Tuning a nanobody against an antibiotic biosynthesis monooxygenase

A threonine sits in the middle of our binding site, offering a hydroxyl for hydrogen bonding and a methyl for packing. It lies on a helical surface, bordered by a strand, of an antibiotic biosynthesis monooxygenase from Gammaproteobacteria. All structures and changes in binding here are computed, and none is measured.

Target: MMISVFAVMIAKAGKKQQVLEIARANLNTVRAEQGCHEYRLVEDASDAGAFQKKLGEESFAFIEQWESMVALEAHLTTPHMQAYAKNTKDLLEDSAIYVMQSAD

Starting nanobody: QVQLQESGGGLVQAGGSLRLSCAASGSISSNVFDGWYRQAPGKQRELLASINTSGKTNYADSVKDRFTISRDNAKNTVYLQINSLKPEDTAVYYCNSGQLEGSFYYEVYWGQGTQVTVSS

Folding the sequences together gives this model.
Amino acid sequence: MMISVFAVMIAKAGKKQQVLEIARANLNTVRAEQGCHEYRLVEDASDAGAFQKKLGEESFAFIEQWESMVALEAHLTTPHMQAYAKNTKDLLEDSAIYVMQSAD
Amino acid sequence: QVQLQESGGGLVQAGGSLRLSCAASGSISSNVFDGWYRQAPGKQRELLASINTSGKTNYADSVKDRFTISRDNAKNTVYLQINSLKPEDTAVYYCNSGQLEGSFYYEVYWGQGTQVTVSS
């Protein structure tokens, strides 16, 4: 069963661009993982109007699709994800990870 | 801070079974997941089975009906029962454990591996 992930990263004040630089450097490596169907960085769109609920000025998110829970779990234990986590832990204030499956 | 030691590998004839053990010691904190992987020569390491803190298990399709992961919390040990073994199951088998450190950072610990060799 395909697994969708929405992972919000909340950087410490003034640290968002440093975290994004580290995240961008990791994108191609993650996209090459077996079972990775989508892995994208997103942030608040500018000028989206009153209906927009914002992630926040120091926040961004990952939009992910994994072919299975096993694929997602393997992703979390790769050396490049451990390196990402280690290099960003002191730059992040918090995160919120939503792991979702089809409701169709 | 966490040390993992696999045991239970060995040489077995096709159709046989083994029970692999992964004993954890050291500063075991908020365990997030435990998993069993294997790596055959010239191939990538693959996740076979996982178990989370609530006891929910997930299996790779290639082993779903033959392998069973379980955990004994009193012994801090995770098991992999591997049945109906085939020569293509020959590999080094590794366990790992994810331990939460803080609110959103986790460390992954790996064992050194145990060899499983399946003869025809």

Numbering runs sequentially along each chain, with no antibody scheme. That threonine is the target's Thr77, hydrogen-bonded by the nanobody's framework Tyr37. Every mutation is in the nanobody, and each candidate is compared with the parent sequence, the best design so far.

How do Phe33 to Thr, Asn58 to Asp, Ser103 to Ala and Tyr106 to Thr change affinity? In CDR1, Phe33 rests on the target's Thr77. In CDR2, Asn58 touches Met69 and hydrogen-bonds to Glu73. In CDR3, Ser103 grazes Asp94 and Tyr106 bonds to Leu76's backbone. Prediction: a sharp drop, with no reliable pose. Losing aromatic rings and putting an acid beside Glu73 could both hurt.

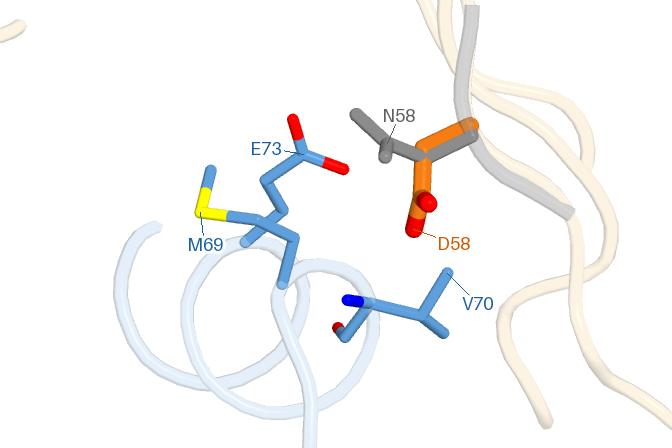
Asn58 to Asp overlaid on the parent's pose near Met69, Val70 and Glu73, with the old side chain gray, the new one orange and the target blue. Dashes in these pictures mark polar contacts in a single prediction; the text goes by what most predictions agree on, which may be fewer bonds.

What is the net effect of Phe33 to Gly with Glu107 to Lys? Phe33 covers the target's Thr77, while CDR3's Glu107 only brushes Gln82. Prediction: a large loss in binding. The model cannot place the nanobody confidently, perhaps because glycine leaves Thr77's methyl exposed.

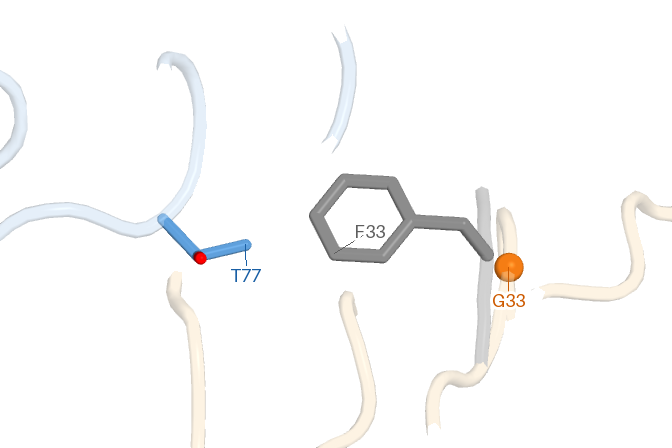
Phe33 to Gly overlaid on the parent's pose beside target Thr77.

Do Phe33 to Ile, Asn58 to Ser, Tyr105 to Met and Tyr106 to Leu give a stronger binder, a weaker one or no change? Alongside the contacts already described, CDR3's Tyr105 lies across the target's Ala85, Lys86 and Lys89. Prediction: much weaker, without a dependable pose. Hydrophobic chains may be poor substitutes for flat rings here.

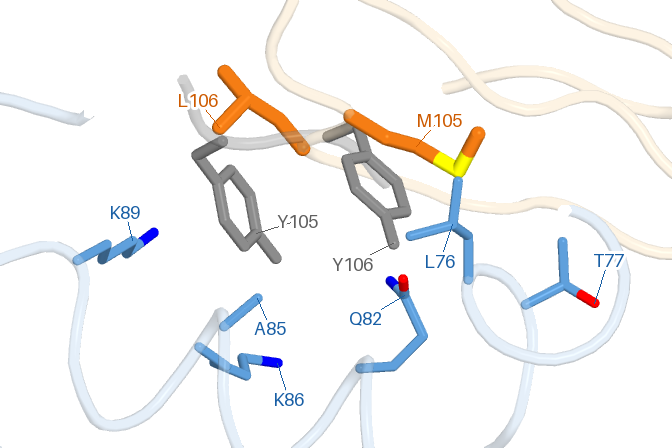
Tyr105 to Met and Tyr106 to Leu overlaid on the parent's pose near target Leu76, Ala85, Lys86 and Lys89.

How do Tyr105 to Asp and Tyr106 to Met affect affinity? These tyrosines meet the target's Ala85, Lys86 and Lys89, and Leu76's backbone, respectively. Prediction: it falls steeply, and no convincing complex forms. Aspartate complements the lysines' charge but probably cannot replace a ring lying along their hydrocarbon stems.

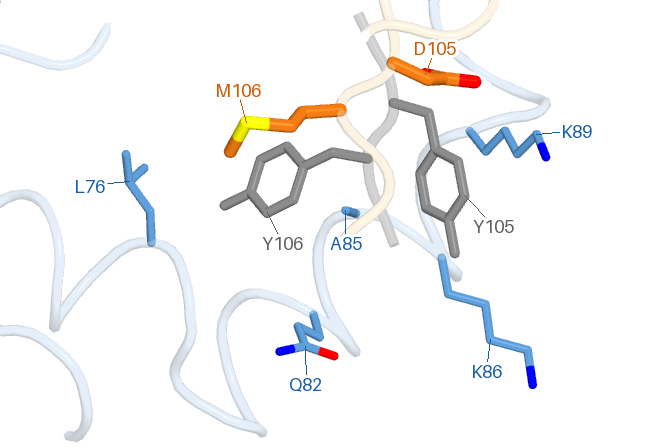
Tyr105 to Asp and Tyr106 to Met near target Leu76, Lys86 and Lys89.

What happens to binding with Phe104 to Arg and Tyr106 to Arg? CDR3's Phe104 packs against the target's Leu92, Glu93 and Asp94, and Tyr106 bonds to Leu76. Prediction: a heavy loss, with the pose uncertain. Despite the nearby acids, these positions may suit rings better than flexible, charged chains.

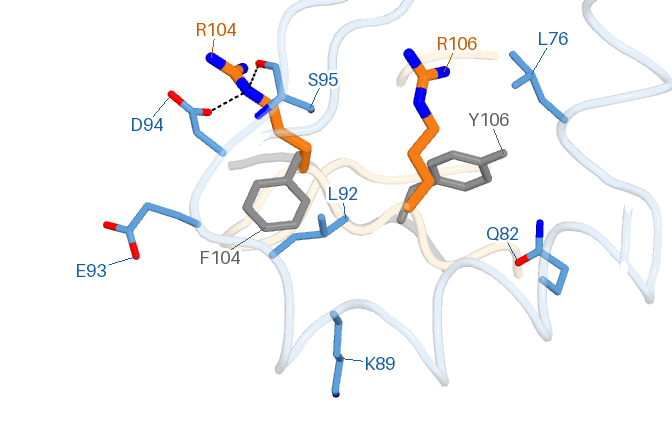
Phe104 to Arg and Tyr106 to Arg near target Leu76, Leu92, Glu93 and Asp94.

Is a candidate with Asn31 to Thr and Tyr106 to Phe stronger, weaker or unchanged? CDR1's Asn31 has no steady contact, and Tyr106 hydrogen-bonds to the target's Leu76 backbone. Prediction: a much stronger binder, and the new parent sequence.

Phe106 now packs against Leu76. Phe33 extends to the target's Glu73 and Leu76, and Ser103 bonds to Asp94, though Asn58 loses its bond to Glu73. Removing the hydroxyl may let the ring settle against a greasy surface. Thr31 makes no steady contact but could help indirectly.

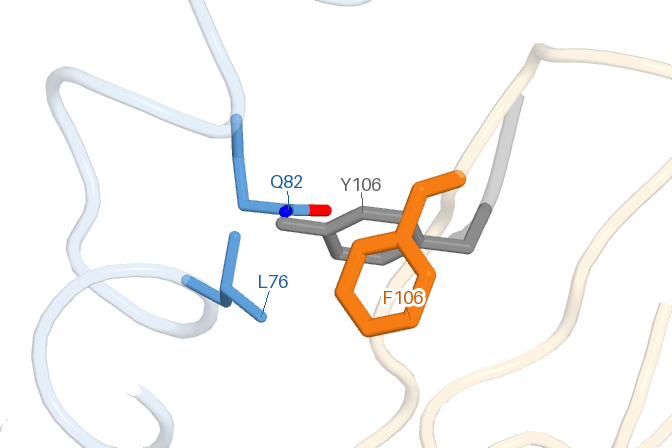
Tyr106 to Phe beside target Leu76 and Gln82.

What do Tyr59 to Ala and Val108 to Ile do to affinity? CDR2's Tyr59 skims the target's Val70, and CDR3's Val108 sits against Thr77 and Gln82. Prediction: they lower it. Both replacements keep those contacts, but Phe33 leaves Glu73 and Leu76, and Ser103 releases Asp94. Extra bulk at 108 or lost support at 59 may shift the fit.

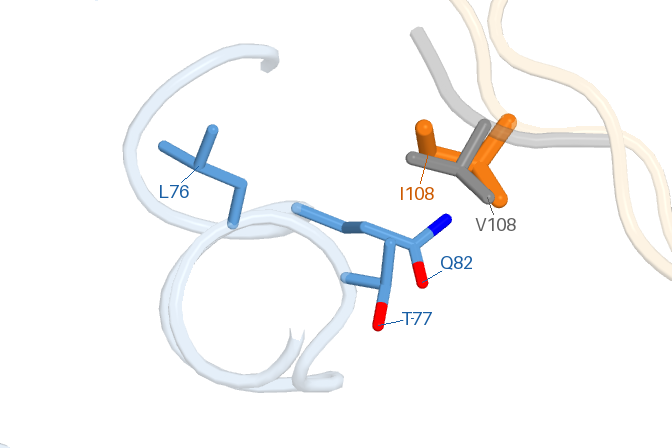
Val108 to Ile near target Leu76, Thr77 and Gln82.

What is the net result of Phe104 to His with Val108 to Leu? Phe104 covers the target's Leu92 through Asp94, and Val108 meets Thr77 and Gln82. Prediction: a large loss in binding. His104 adds hydrogen bonds to the backbone of Lys89 and Leu92, but Tyr37 loses Thr77, and framework Leu47 leaves Glu73 and Ala74. Leu108 may be wedging the framework away.

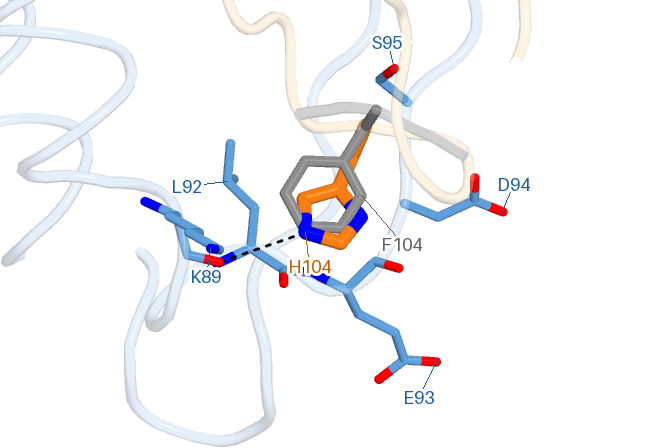
Phe104 to His near target Lys89, Leu92, Glu93 and Asp94.

Where do Phe33 to Val and Val108 to Ile belong: stronger, weaker or unchanged? Phe33 now spans the target's Glu73, Leu76 and Thr77, with Val108 against Thr77 and Gln82. Prediction: far weaker, with no trustworthy pose. An earlier candidate docked with Ile108, so suspicion falls on the smaller residue at 33.

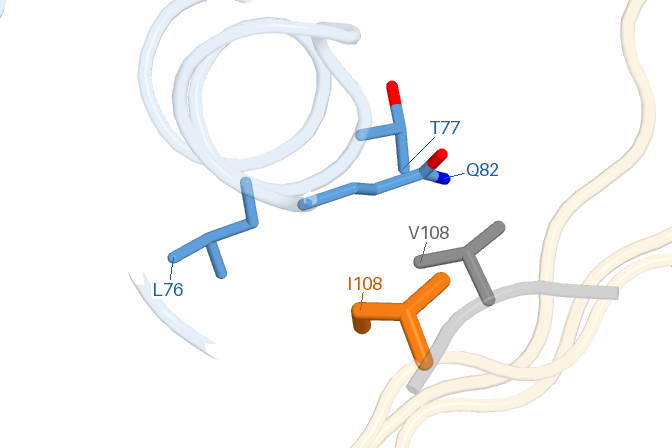
Val108 to Ile beside target Leu76, Thr77 and Gln82.

How does affinity respond to Ser103 to Ile with Val108 to Ile? Ser103 hydrogen-bonds to the target's Asp94, and Val108 touches Thr77 and Gln82. Prediction: it drops sharply, and the pose is unresolved. Ile103 cannot make that side-chain bond, which plausibly compounds any crowding at 108.

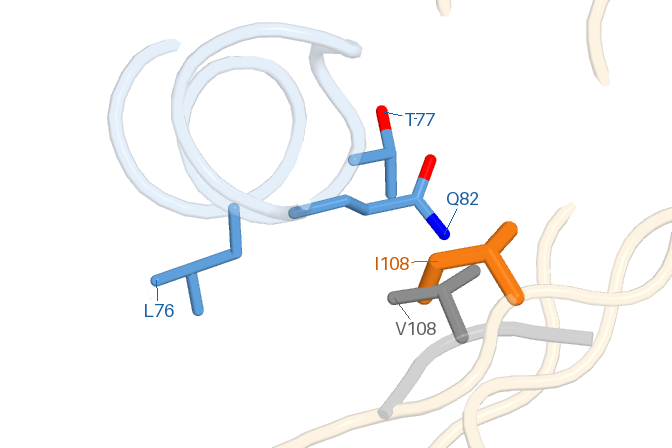
Val108 to Ile with target Leu76, Thr77 and Gln82.

What is the overall effect of Ser103 to Gly and Phe106 to Leu? The serine bonds to the target's Asp94, and the ring rests on Leu76. Prediction: a loss in binding. Leu106 still reaches Leu76, but Gly103 has no steady contact and Phe33 slips off Glu73. The missing hydroxyl and the smaller hydrophobic surface may each cost something.

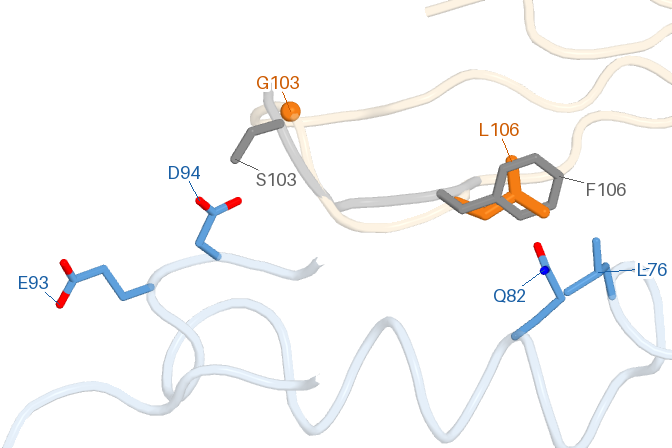
Phe106 to Leu and Ser103 to Gly near target Leu76 and Asp94.

Do Tyr59 to Lys and Phe104 to Leu strengthen binding, weaken it or leave it alone? Tyr59 grazes the target's Val70, and Phe104 spans Leu92 through Asp94. Prediction: much weaker binding. Lys59 still grazes Val70, while Leu104 keeps Glu93 and Asp94 but misses Leu92, suggesting that a ring's reach matters.

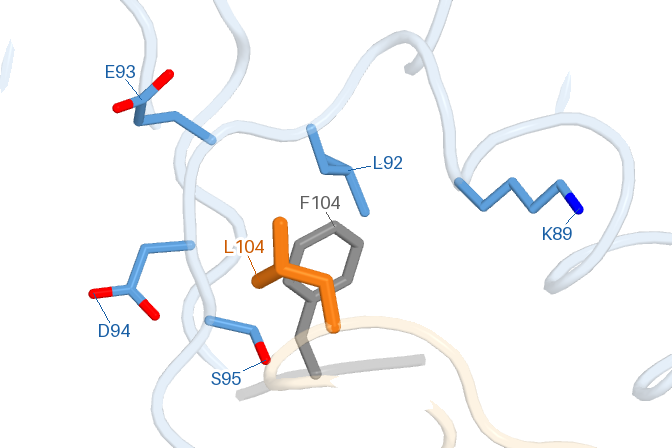
Phe104 to Leu near target Leu92, Glu93 and Asp94.

How do Ser50 to Asn and Glu107 to Leu change affinity? CDR2's Ser50 hydrogen-bonds to the target's Glu73, and Glu107 brushes Gln82. Prediction: a steep decline. Asn50 keeps the bond and presses against Glu73, while Leu107 stays peripheral. Leu47 loses Glu73 and Ala74, so the larger residue at 50 may push the helix away.

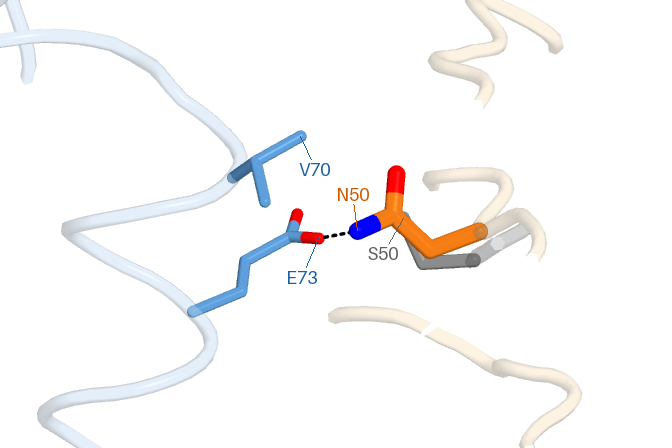
Ser50 to Asn beside target Val70 and Glu73.

What net change follows Ser50 to Arg with Phe106 to Gln? Ser50 bonds to the target's Glu73, and Phe106 lies on Leu76. Prediction: a major loss in binding, with no settled pose. Arginine could pair with Glu73 but may not fit, and polar glutamine is probably a poor partner for leucine.

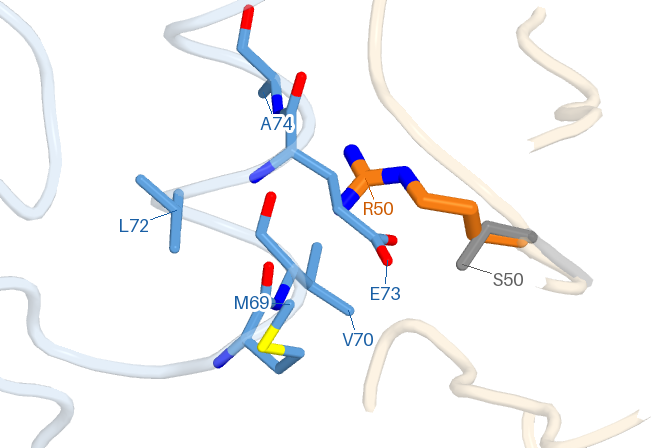
Ser50 to Arg overlaid on the parent's pose near target Met69, Val70 and Glu73.

Is the combination of Phe33 to Arg, Tyr59 to Phe, Ser103 to Thr and Phe104 to Glu stronger, weaker or the same? On the target, Phe33 covers Glu73, Leu76 and Thr77, Tyr59 skims Val70, Ser103 bonds to Asp94, and Phe104 spans Leu92 through Asp94. Prediction: far weaker, with no reliable docking. Charges replace packing rings, and Glu104 may repel the strand's acids.

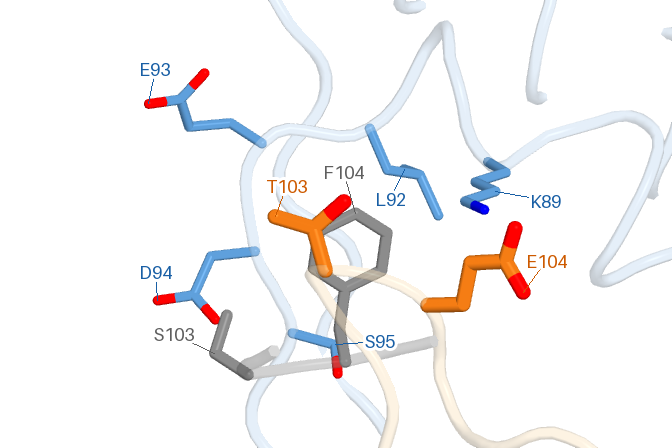
Phe104 to Glu and Ser103 to Thr overlaid on the parent's pose near target Leu92, Glu93 and Asp94.

What do Gly98 to Phe and Phe104 to Tyr mean for affinity? Gly98, in CDR3, has no steady contact, while Phe104 rests on the target's Leu92 through Asp94. Prediction: they raise it, and this becomes the parent sequence.

Phe98 packs against the target's Leu76 and Thr77, and Phe106 moves from Leu76 to Met81 and Ala85. Tyr104 keeps the old packing, reaches Lys89 and hydrogen-bonds to the backbone of Lys89 and Leu92. Filling empty space and adding a hydroxyl may both help, though the histidine candidate suggests such bonds are not enough alone.

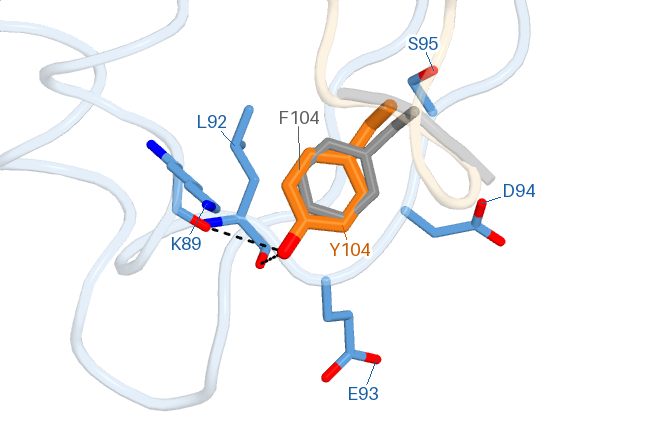
Phe104 to Tyr near target Lys89, Leu92, Glu93 and Asp94.

What is the net effect of Asp34 to Ile, Asn58 to His, Glu101 to Tyr and Gly102 to Thr? Asn58 touches the target's Met69, while the others, in CDR1 and CDR3, have no steady contact. Prediction: a gain in binding, so all are carried forward.

His58 stays on Met69, and the other replacements still lack steady contacts. Ser103 gains packing against the target's Ser95, while Phe98 loses Thr77 and Tyr104 loses its bond to Lys89. These contacts do not explain the gain.

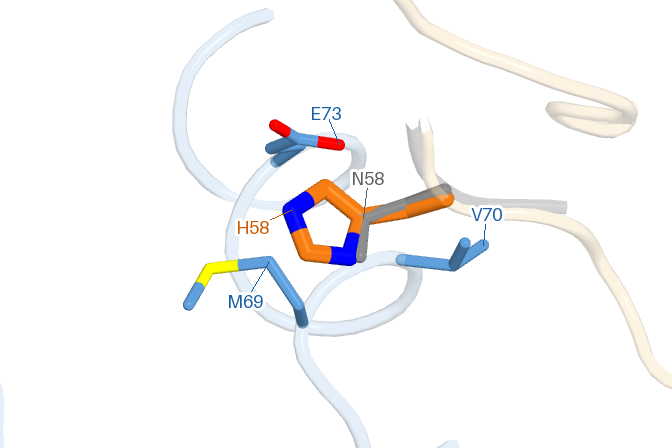
Asn58 to His near target Met69, Val70 and Glu73.

Do Phe33 to Arg, Ser50 to Arg, Tyr104 to Trp and Glu107 to Asp make binding stronger, weaker or no different? On the target, Phe33 covers Glu73 and Thr77, Ser50 bonds to Glu73, Tyr104 lies along Lys89 and Leu92 through Asp94, and Glu107 brushes Gln82. Prediction: much weaker, with no credible pose. Both arginines appeared in earlier losses, so tryptophan's own effect is unclear.

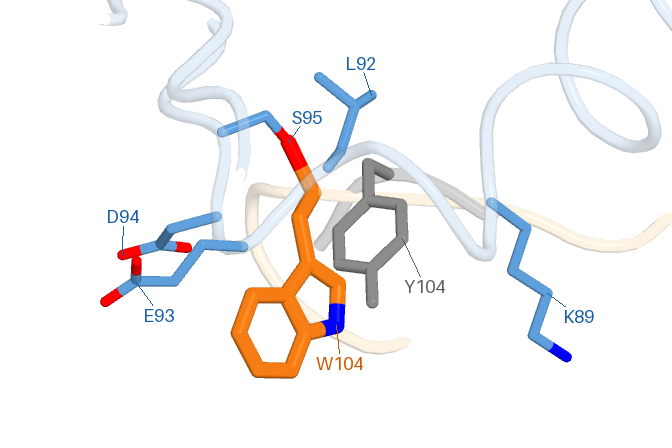
Tyr104 to Trp near target Lys89, Leu92, Glu93 and Asp94.

The best design carries Thr31, Ile34, His58, Phe98, Tyr101, Thr102, Tyr104 and Phe106. It has a confidently modelled interface and is predicted to bind far better than the starting nanobody.

Final nanobody: QVQLQESGGGLVQAGGSLRLSCAASGSISSTVFIGWYRQAPGKQRELLASINTSGKTHYADSVKDRFTISRDNAKNTVYLQINSLKPEDTAVYYCNSFQLYTSYYFEVYWGQGTQVTVSS

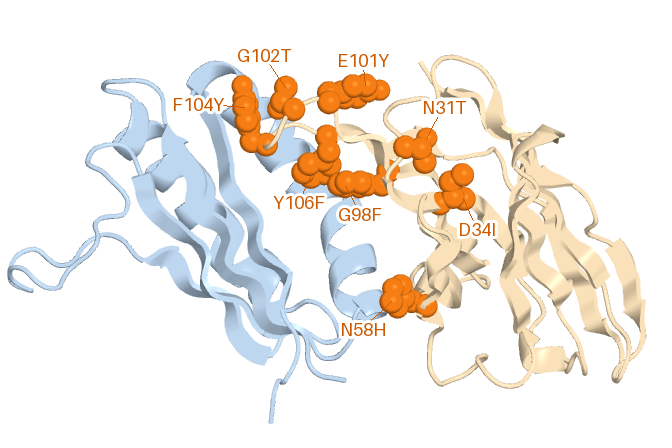
The final complex, with the target pale blue, the nanobody pale orange and the mutated side chains as orange spheres.

For this target, the predictions favor aromatic rings along the helical surface: Phe33 on Glu73 and Thr77, Phe98 on Leu76, Tyr105 on Ala85 and Lys89, and Phe106 on Met81 and Ala85. Tyr104 adds a ring that can also hydrogen-bond where the target's loop enters the strand. Small side chains are favored between them, with Ser50 bonding to Glu73, Ser103 to Asp94 and Ser95, and Val108 tucked against Thr77. Framework Tyr37 and Leu47 hold the same helical surface, with His58 on Met69.

The predictions argue against trading those rings for aliphatic or charged residues, even beside an opposite charge, and against enlarging positions 50, 103 or 108. Because every candidate combines mutations, each of these preferences remains an inference.